# A nanobody against a Sphingosinicella NTF2 family protein

## The starting design

The target is a nuclear transport factor 2 family protein from Sphingosinicella, and the binder is a nanobody. All structures and binding effects here come from computation, not measurement.

Target sequence: MSDERDDLQAVERAFWFGDAEHYRACLTPGCLMVFPGMGIVGRKQLIAGIEAGPRWSAVSFQDWRRDDPQEGVAIVAYRATATRAGMDAPYRALCGSVHVRDGGRWRLAFHQQSIEG

Starting nanobody: QVQLVETGGGLVQAGGSLRLSCAASGSTFSIDYMGWFRQAPGKEREFVATIYWSDGSTYYADSVKGRFTISRDNGKNMVYLQMHSLKPEDTAIYYCAAGIKLEYTPFPFFDYWGQGTQVTVSS

Residues are numbered sequentially along each chain, not by an antibody scheme.

The nanobody sits over the target's helix from Lys44 to Ala52 and the loop that follows. In its framework, Glu44 forms a salt bridge with the target's Lys44, and Phe47 rests on the helix. Its CDR2 residues Thr50, Tyr52 and Tyr59 cover the target's Ala52, Gly53 and Pro54. CDR3 reaches a hydrophobic patch around the target's Phe35 and Met38, and extends to Arg55, Arg84 and Tyr91.

Each step changes the binder and is compared with the working design, the best one so far.

## CDR3 and the hydrophobic patch

Step 1 is Thr105Met/Phe107Ile. Thr105 touches the target's Met38 and hydrogen-bonds through its backbone to Arg84, while Phe107 lies against Phe35, Met38, Val41, Leu46, Gly49 and Ile50. Assuming the binder acquires both changes, the complex is predicted to be more stable, and this becomes the working design. Met105 keeps the old contacts and adds the target's Gly37. Ile107 gives up Phe35 and Val41, but the binder's Pro108 now reaches Gly49. A smaller side chain may let the loop settle closer, though either change could be responsible.

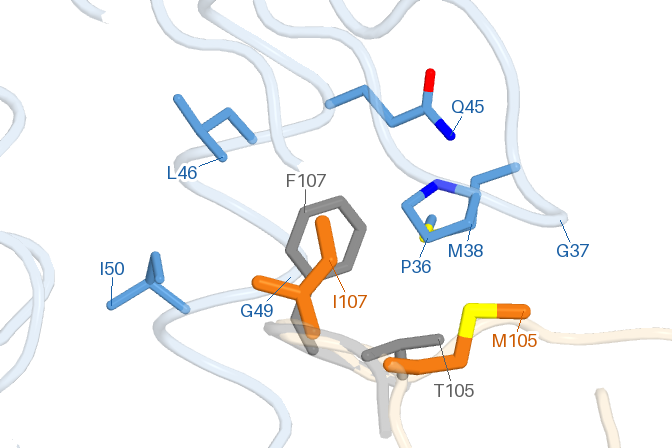
Phe107Ile and Thr105Met near the target's Gly37, Met38, Leu46 and Ile50, with old side chains gray, new ones orange and target residues blue. Dashes in these pictures mark polar contacts in a single prediction; the discussion ignores those that don't recur across predictions.

Step 2 is Tyr59Ser/Ile107Phe. Tyr59 covers the target's Ala52, Gly53 and Pro54, and Ile107 meets Met38, Leu46, Gly49 and Ile50. Edited this way, the binder is expected to bind far less strongly. No reliable placement emerges, so there are no new contacts to read. The starting design accommodates Phe107, which casts some suspicion on losing the broad ring at 59.

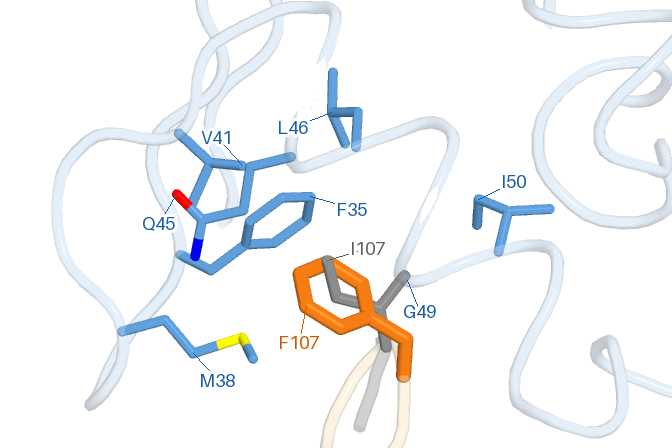
Ile107Phe beside the target's Phe35, Met38, Leu46 and Ile50.

Step 3 is Leu102Tyr/Ile107Met. Leu102 leans on the target's Pro54 and Arg84, and Ile107 sits in the hydrophobic patch. With these changes, the binder likely ranks below the working design. Tyr102 finds no lasting partner, Met107 trades the target's Ile50 for Phe35, and the binder's Glu103 loses a backbone hydrogen bond to Arg84. Flexible methionine may fill the patch less snugly than branched isoleucine.

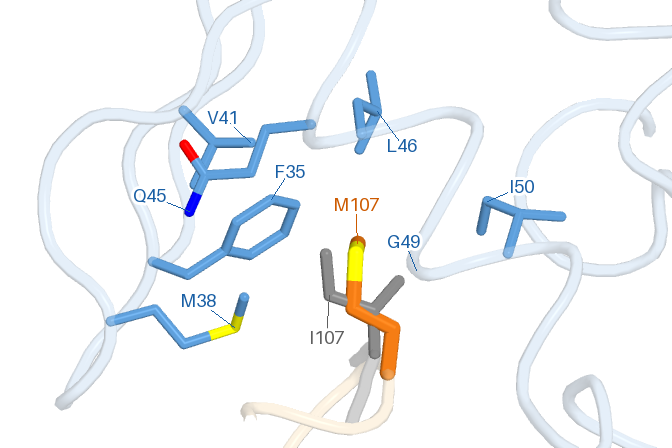
Ile107Met among the target's Phe35, Met38, Leu46 and Ile50.

Step 4 is Leu102Arg/Pro106Asp/Pro108Thr. Leu102 still rests on the target's Pro54 and Arg84, Pro106 touches only Phe35, and Pro108 lies along Gly49, Ala52 and Gly53. With all three in place, the modelled complex is more stable, and they are carried forward. Asp106 forms a salt bridge and a backbone hydrogen bond with the target's Arg55, and hydrogen-bonds to Trp56 and Gln113. Thr108 bonds backbone to backbone with Gly49, plausibly using the amide hydrogen that proline lacks. Arg102 only grazes Gly37, and the binder's Glu103 again loses its bond. The new polar contacts probably explain the gain.

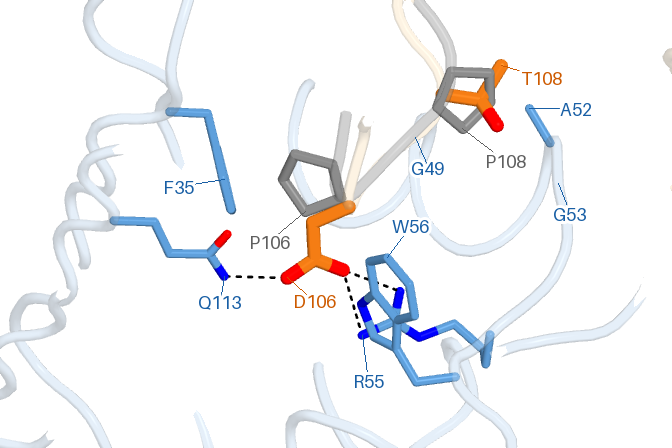
Pro106Asp and Pro108Thr with the target's Gly49, Arg55, Trp56 and Gln113.

## CDR1, CDR2 and the polar site at Arg55

Step 5 is Phe29Ser/Tyr52Phe. Phe29, in CDR1, has no consistent contact, while Tyr52 lies on the target's Gly53 and Pro54. If the binder takes these changes, it is predicted to bind more strongly, so this becomes the working design. Ser29 also stays clear, Phe52 covers the same residues, and the binder's Arg102 now rests on the target's Met38. These small differences do not clearly explain the gain.

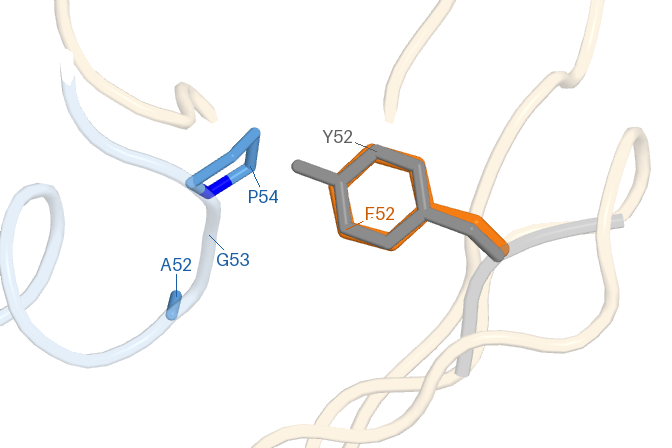
Tyr52Phe over the target's Ala52, Gly53 and Pro54.

Step 6 is Tyr59Lys/Asp106Asn/Phe109Thr. Tyr59 spans the target's Ala52 to Pro54, Asp106 engages Arg55, Trp56 and Gln113, and Phe109 touches Met38 and Gln45. This variant likely ranks below the working design. Lys59 hydrogen-bonds to the target's backbone at Glu51 and Gly53 but leaves Pro54. Asn106 bonds to Tyr91 and Gln113 with no salt bridge, and Thr109 just brushes Gln45. The new bonds apparently do not repay the loss of a charge pair and two rings.

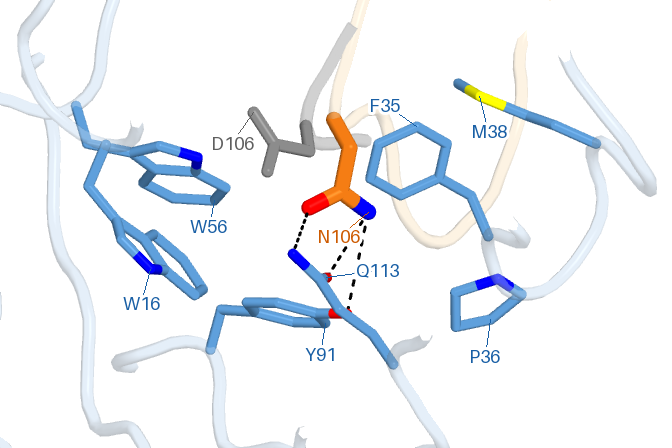
Asp106Asn near the target's Phe35, Trp56, Tyr91 and Gln113.

Step 7 is Tyr104His/Asp106Ile. Tyr104 lies against the target's Met87 and Tyr91, and Asp106 pairs with Arg55. Assuming both changes, the computed complex is less stable. His104 moves from Met87 to Ile115. Ile106 meets the target's Phe35, Pro36, Met38 and Tyr91, while neighbouring Ile107 slips off Val41 and Ile50. Hydrophobic packing seems a poor substitute for the aspartate's polar bonds.

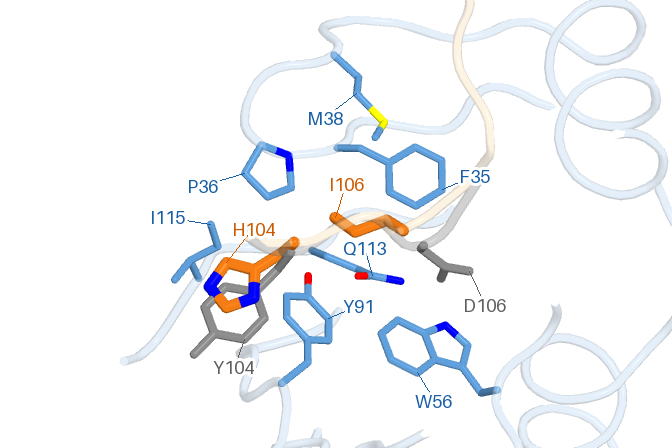
Asp106Ile and Tyr104His near the target's Phe35, Trp56, Tyr91 and Ile115.

Step 8 is Met105Pro/Asp106Pro. Met105 touches the target's Met38 and bonds through its backbone to Arg84, and Asp106 occupies the polar site. With two prolines here, binding is expected to be weaker. Pro105 keeps the Arg84 bond but leaves Met38, and Pro106 rests on Phe35 and Met38 with no polar bonds. The binder's Thr108 also loses a hydrogen bond to the target's Gly53 backbone, so the stiffer loop may sit differently.

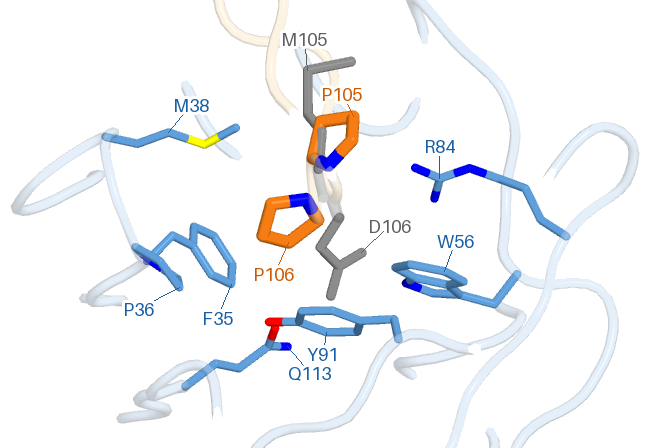
Asp106Pro and Met105Pro near the target's Phe35, Met38, Trp56 and Arg84.

## The helix end and the flanks of CDR3

Step 9 is Thr50Ser/Phe52Ser/Tyr104Phe. Thr50 hydrogen-bonds to the backbone of the target's Ala52, Phe52 covers Gly53 and Pro54, and Tyr104 meets Met87 and Tyr91. The resulting binder likely ranks below the working design. Ser50 preserves its bond, but Ser52 falls out of contact. Phe104 keeps Tyr91 and swaps Met87 for Pro36 and Met38. Uncovering the target's Gly53 and Pro54 is one plausible cost.

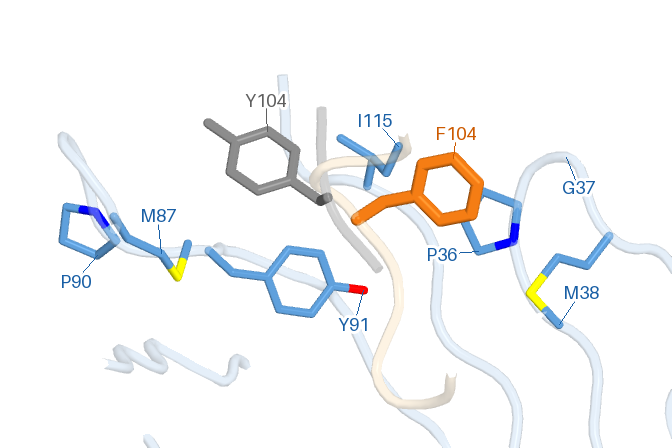
Tyr104Phe among the target's Pro36, Met38, Met87 and Tyr91.

Step 10 is Arg102Tyr/Ile107Met/Phe110Tyr. In the working design, Arg102 hydrogen-bonds to the target's Gly37 backbone and touches Met38. Ile107 now spans the patch, including Phe35 and Val41, and Phe110 touches Ala52. Given these changes, the complex is predicted to be much less stable. Both tyrosines make only glancing contact, and Met107 misses the target's Met38 and Val41. Loosening several contacts together may explain the size of the drop.

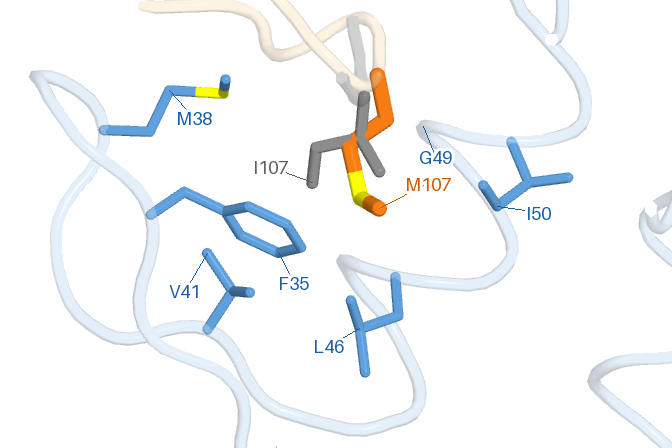
Ile107Met beside the target's Phe35, Met38, Val41 and Ile50.

Step 11 is Tyr59Arg/Tyr104Arg. Tyr59 lies over the target's Ala52 to Pro54, and Tyr104 against Met87 and Tyr91. So edited, the binder is expected to bind far less strongly. Arg59 hydrogen-bonds to the target's backbone from Glu51 to Gly53 but leaves Pro54, and Arg104 exchanges Met87 for Ile115. The binder's Thr108 loses its backbone bond to Gly49. Both sites probably suit a ring better than a charge that must shed water.

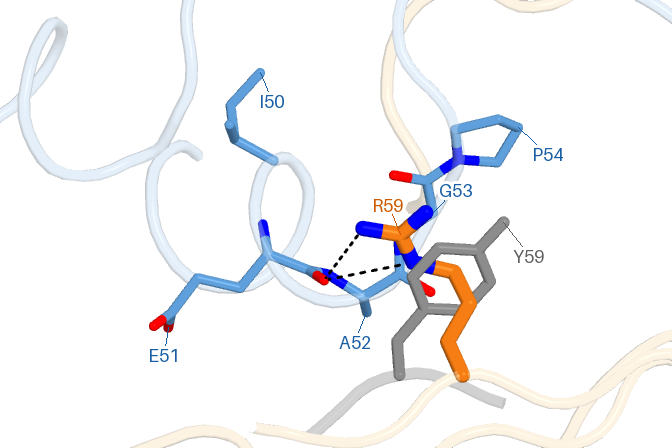
Tyr59Arg beside the target's Glu51, Ala52, Gly53 and Pro54.

Step 12 is Tyr104Asp/Thr108Gln. Tyr104 contacts the target's Met87 and Tyr91, while Thr108 touches Ala52 and bonds to the backbone at Gly49 and Gly53. With this pair, the binder likely ranks far below the working design. Gln108 retains both bonds, whereas Asp104 merely skims the target's Pro36, Tyr91 and Ile115. That points toward position 104, where a short acid is ill suited to nonpolar neighbours.

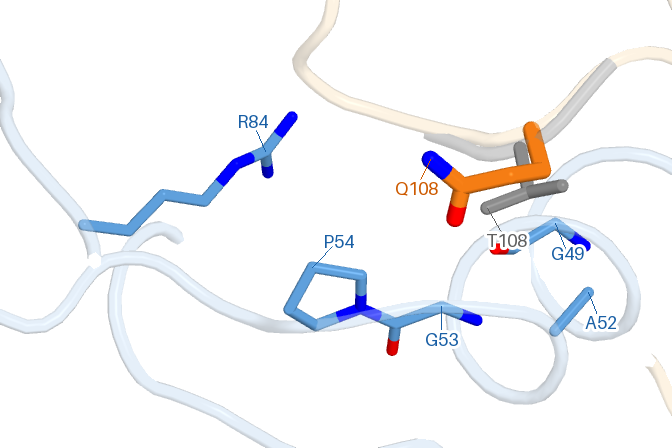
Thr108Gln near the target's Gly49, Ala52 and Gly53.

Step 13 is Phe52Ile/Tyr59Phe/Phe109Met. The rings at 52 and 59 share the target's Gly53 and Pro54, and Phe109 touches Met38 and Gln45. Assuming these changes, the modelled complex is less stable. Phe59 keeps the tyrosine's contacts, but Ile52 loses touch and Met109 holds only Met38. The binder's Arg102 also loses its bond to Gly37. Position 52 seems to need a ring's reach, not just a hydrophobic side chain.

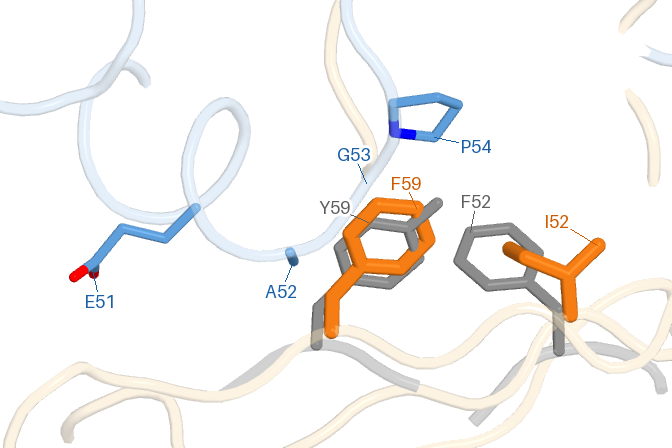
Tyr59Phe and Phe52Ile over the target's Ala52, Gly53 and Pro54.

## CDR3 between Gly37 and Gly53

Step 14 is Asp106Asn/Thr108Val. Asp106 bonds to the target's Arg55, Trp56 and Gln113, and Thr108 to Gly49 and Gly53. If the binder takes both changes, it is predicted to bind less strongly. Asn106 keeps its hydrogen-bond partners and adds Tyr91, but has no salt bridge. Val108 keeps the Gly49 bond and loses the one to Gly53. Since both shapes are nearly unchanged, the charge, the hydroxyl or both probably matter.

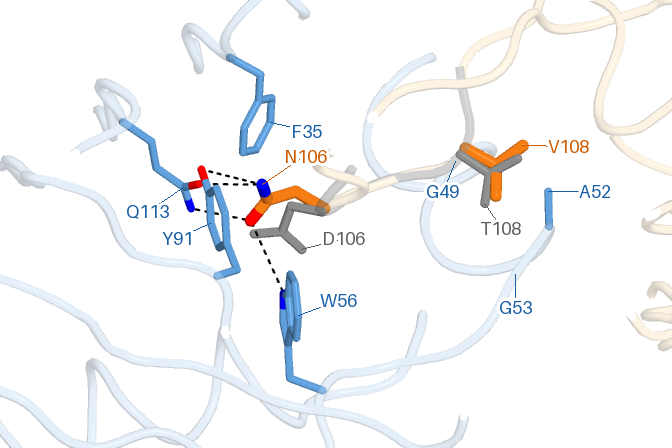
Asp106Asn and Thr108Val with the target's Gly49, Gly53, Trp56 and Gln113.

Step 15 is Arg102Lys/Thr108Leu/Phe109His. Arg102 meets the target's Gly37 and Met38, Thr108 bonds to Gly49 and Gly53, and Phe109 touches Met38 and Gln45. This binder likely ranks far below the working design. Lys102 makes no sustained contact, suggesting that positive charge alone cannot replace arginine. Leu108 loses the Gly53 bond, His109 leaves Gln45, and the binder's Met105 comes off Met38.

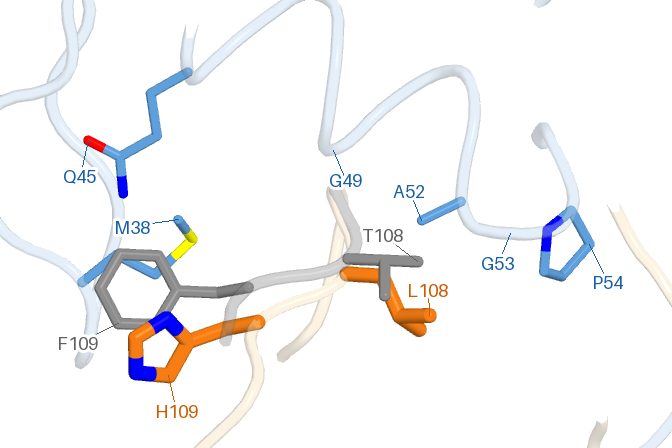
Thr108Leu and Phe109His near the target's Met38, Gln45, Gly49 and Gly53.

Step 16 is Arg102Pro/Ile107Phe. Arg102 bonds to the target's Gly37, and Ile107 fills the patch from Phe35 to Ile50. With these changes, the computed complex is much less stable. Pro102 has no stable contact, and Phe107 keeps most of the patch but misses Ile50. Proline may distort the loop, and the ring may be too bulky, but the two effects cannot be separated.

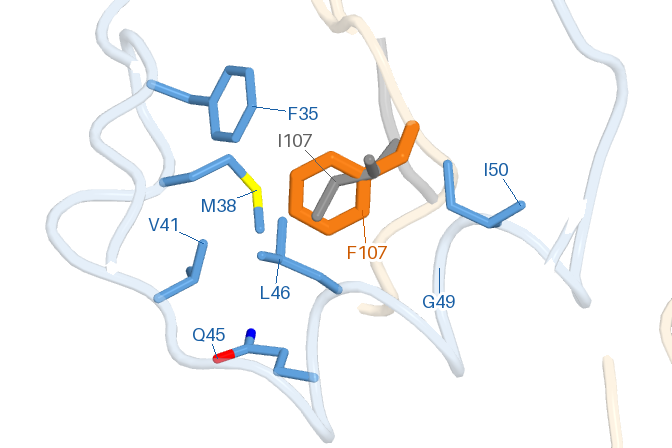
Ile107Phe among the target's Phe35, Met38, Val41, Leu46 and Ile50.

Step 17 is Arg102Tyr/Tyr104Trp/Phe109Tyr. Arg102 touches the target's Gly37 and Met38, Tyr104 meets Met87 and Tyr91, and Phe109 lies on Met38 and Gln45. Edited this way, the binder is expected to bind less strongly. Tyr102 shifts to Pro54 and bonds through its backbone to Arg84, Trp104 moves to Pro36 and Ile115, and Tyr109 keeps the same partners. The new contacts at 102 and 104 appear not to make up for the old.

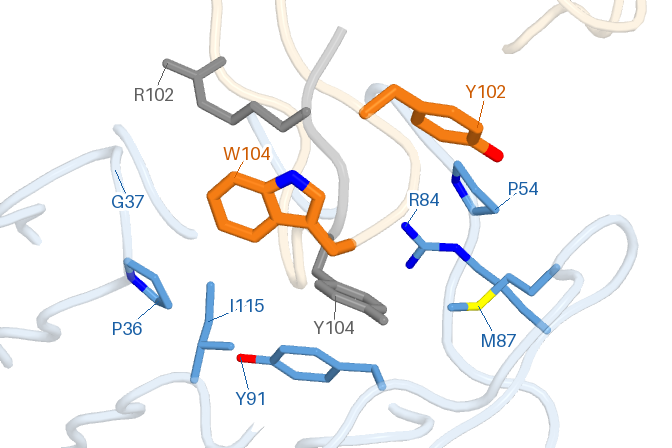
Tyr104Trp and Arg102Tyr near the target's Pro36, Pro54, Arg84, Tyr91 and Ile115.

## The final design and what the target wants

The best design is the one from step 5, carrying Phe29Ser/Tyr52Phe/Leu102Arg/Thr105Met/Pro106Asp/Phe107Ile/Pro108Thr. It is predicted to bind far better than the starting design, and its interface is modelled with confidence.

Final nanobody: QVQLVETGGGLVQAGGSLRLSCAASGSTSSIDYMGWFRQAPGKEREFVATIFWSDGSTYYADSVKGRFTISRDNGKNMVYLQMHSLKPEDTAIYYCAAGIKREYMDITFFDYWGQGTQVTVSS

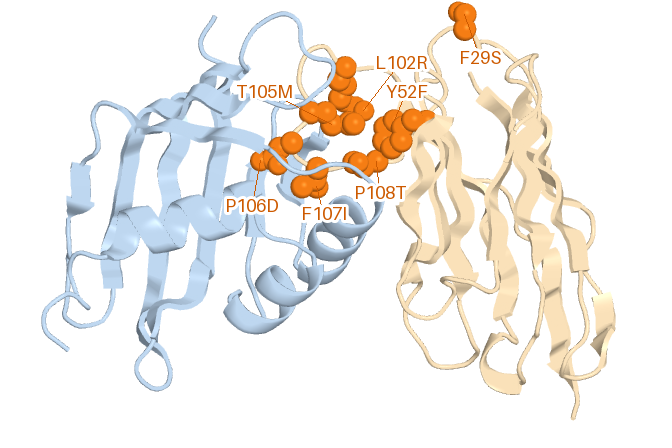
The whole final complex, with the target pale blue, the binder pale orange and the side chains that differ from the start as orange spheres.

Changes always come in groups here, so each position's preference is an inference. The predictions favor a CDR3 that pairs polar anchors with compact hydrophobic packing. Position 106 suits aspartate, facing the target's Arg55, Trp56 and Gln113. Position 107 suits isoleucine, in the patch around Met38, Leu46 and Ile50. Position 108 suits threonine, bonding to the target's backbone at Gly49 and Gly53.

Around this core, the predictions favor the binder's Arg102, Met105 and Phe109 against the target's Met38, and Tyr104 against Met87 and Tyr91, where every replacement loses Met87. In CDR2, they favor the rings of Phe52 and Tyr59 over the target's Gly53 and Pro54.

They disfavor removing the charge at 106, putting methionine or phenylalanine at 107, placing charges at 59 or 104, and giving up the ring at 52. Extra hydrogen bonds to the target's backbone do not appear to repay lost aromatic packing.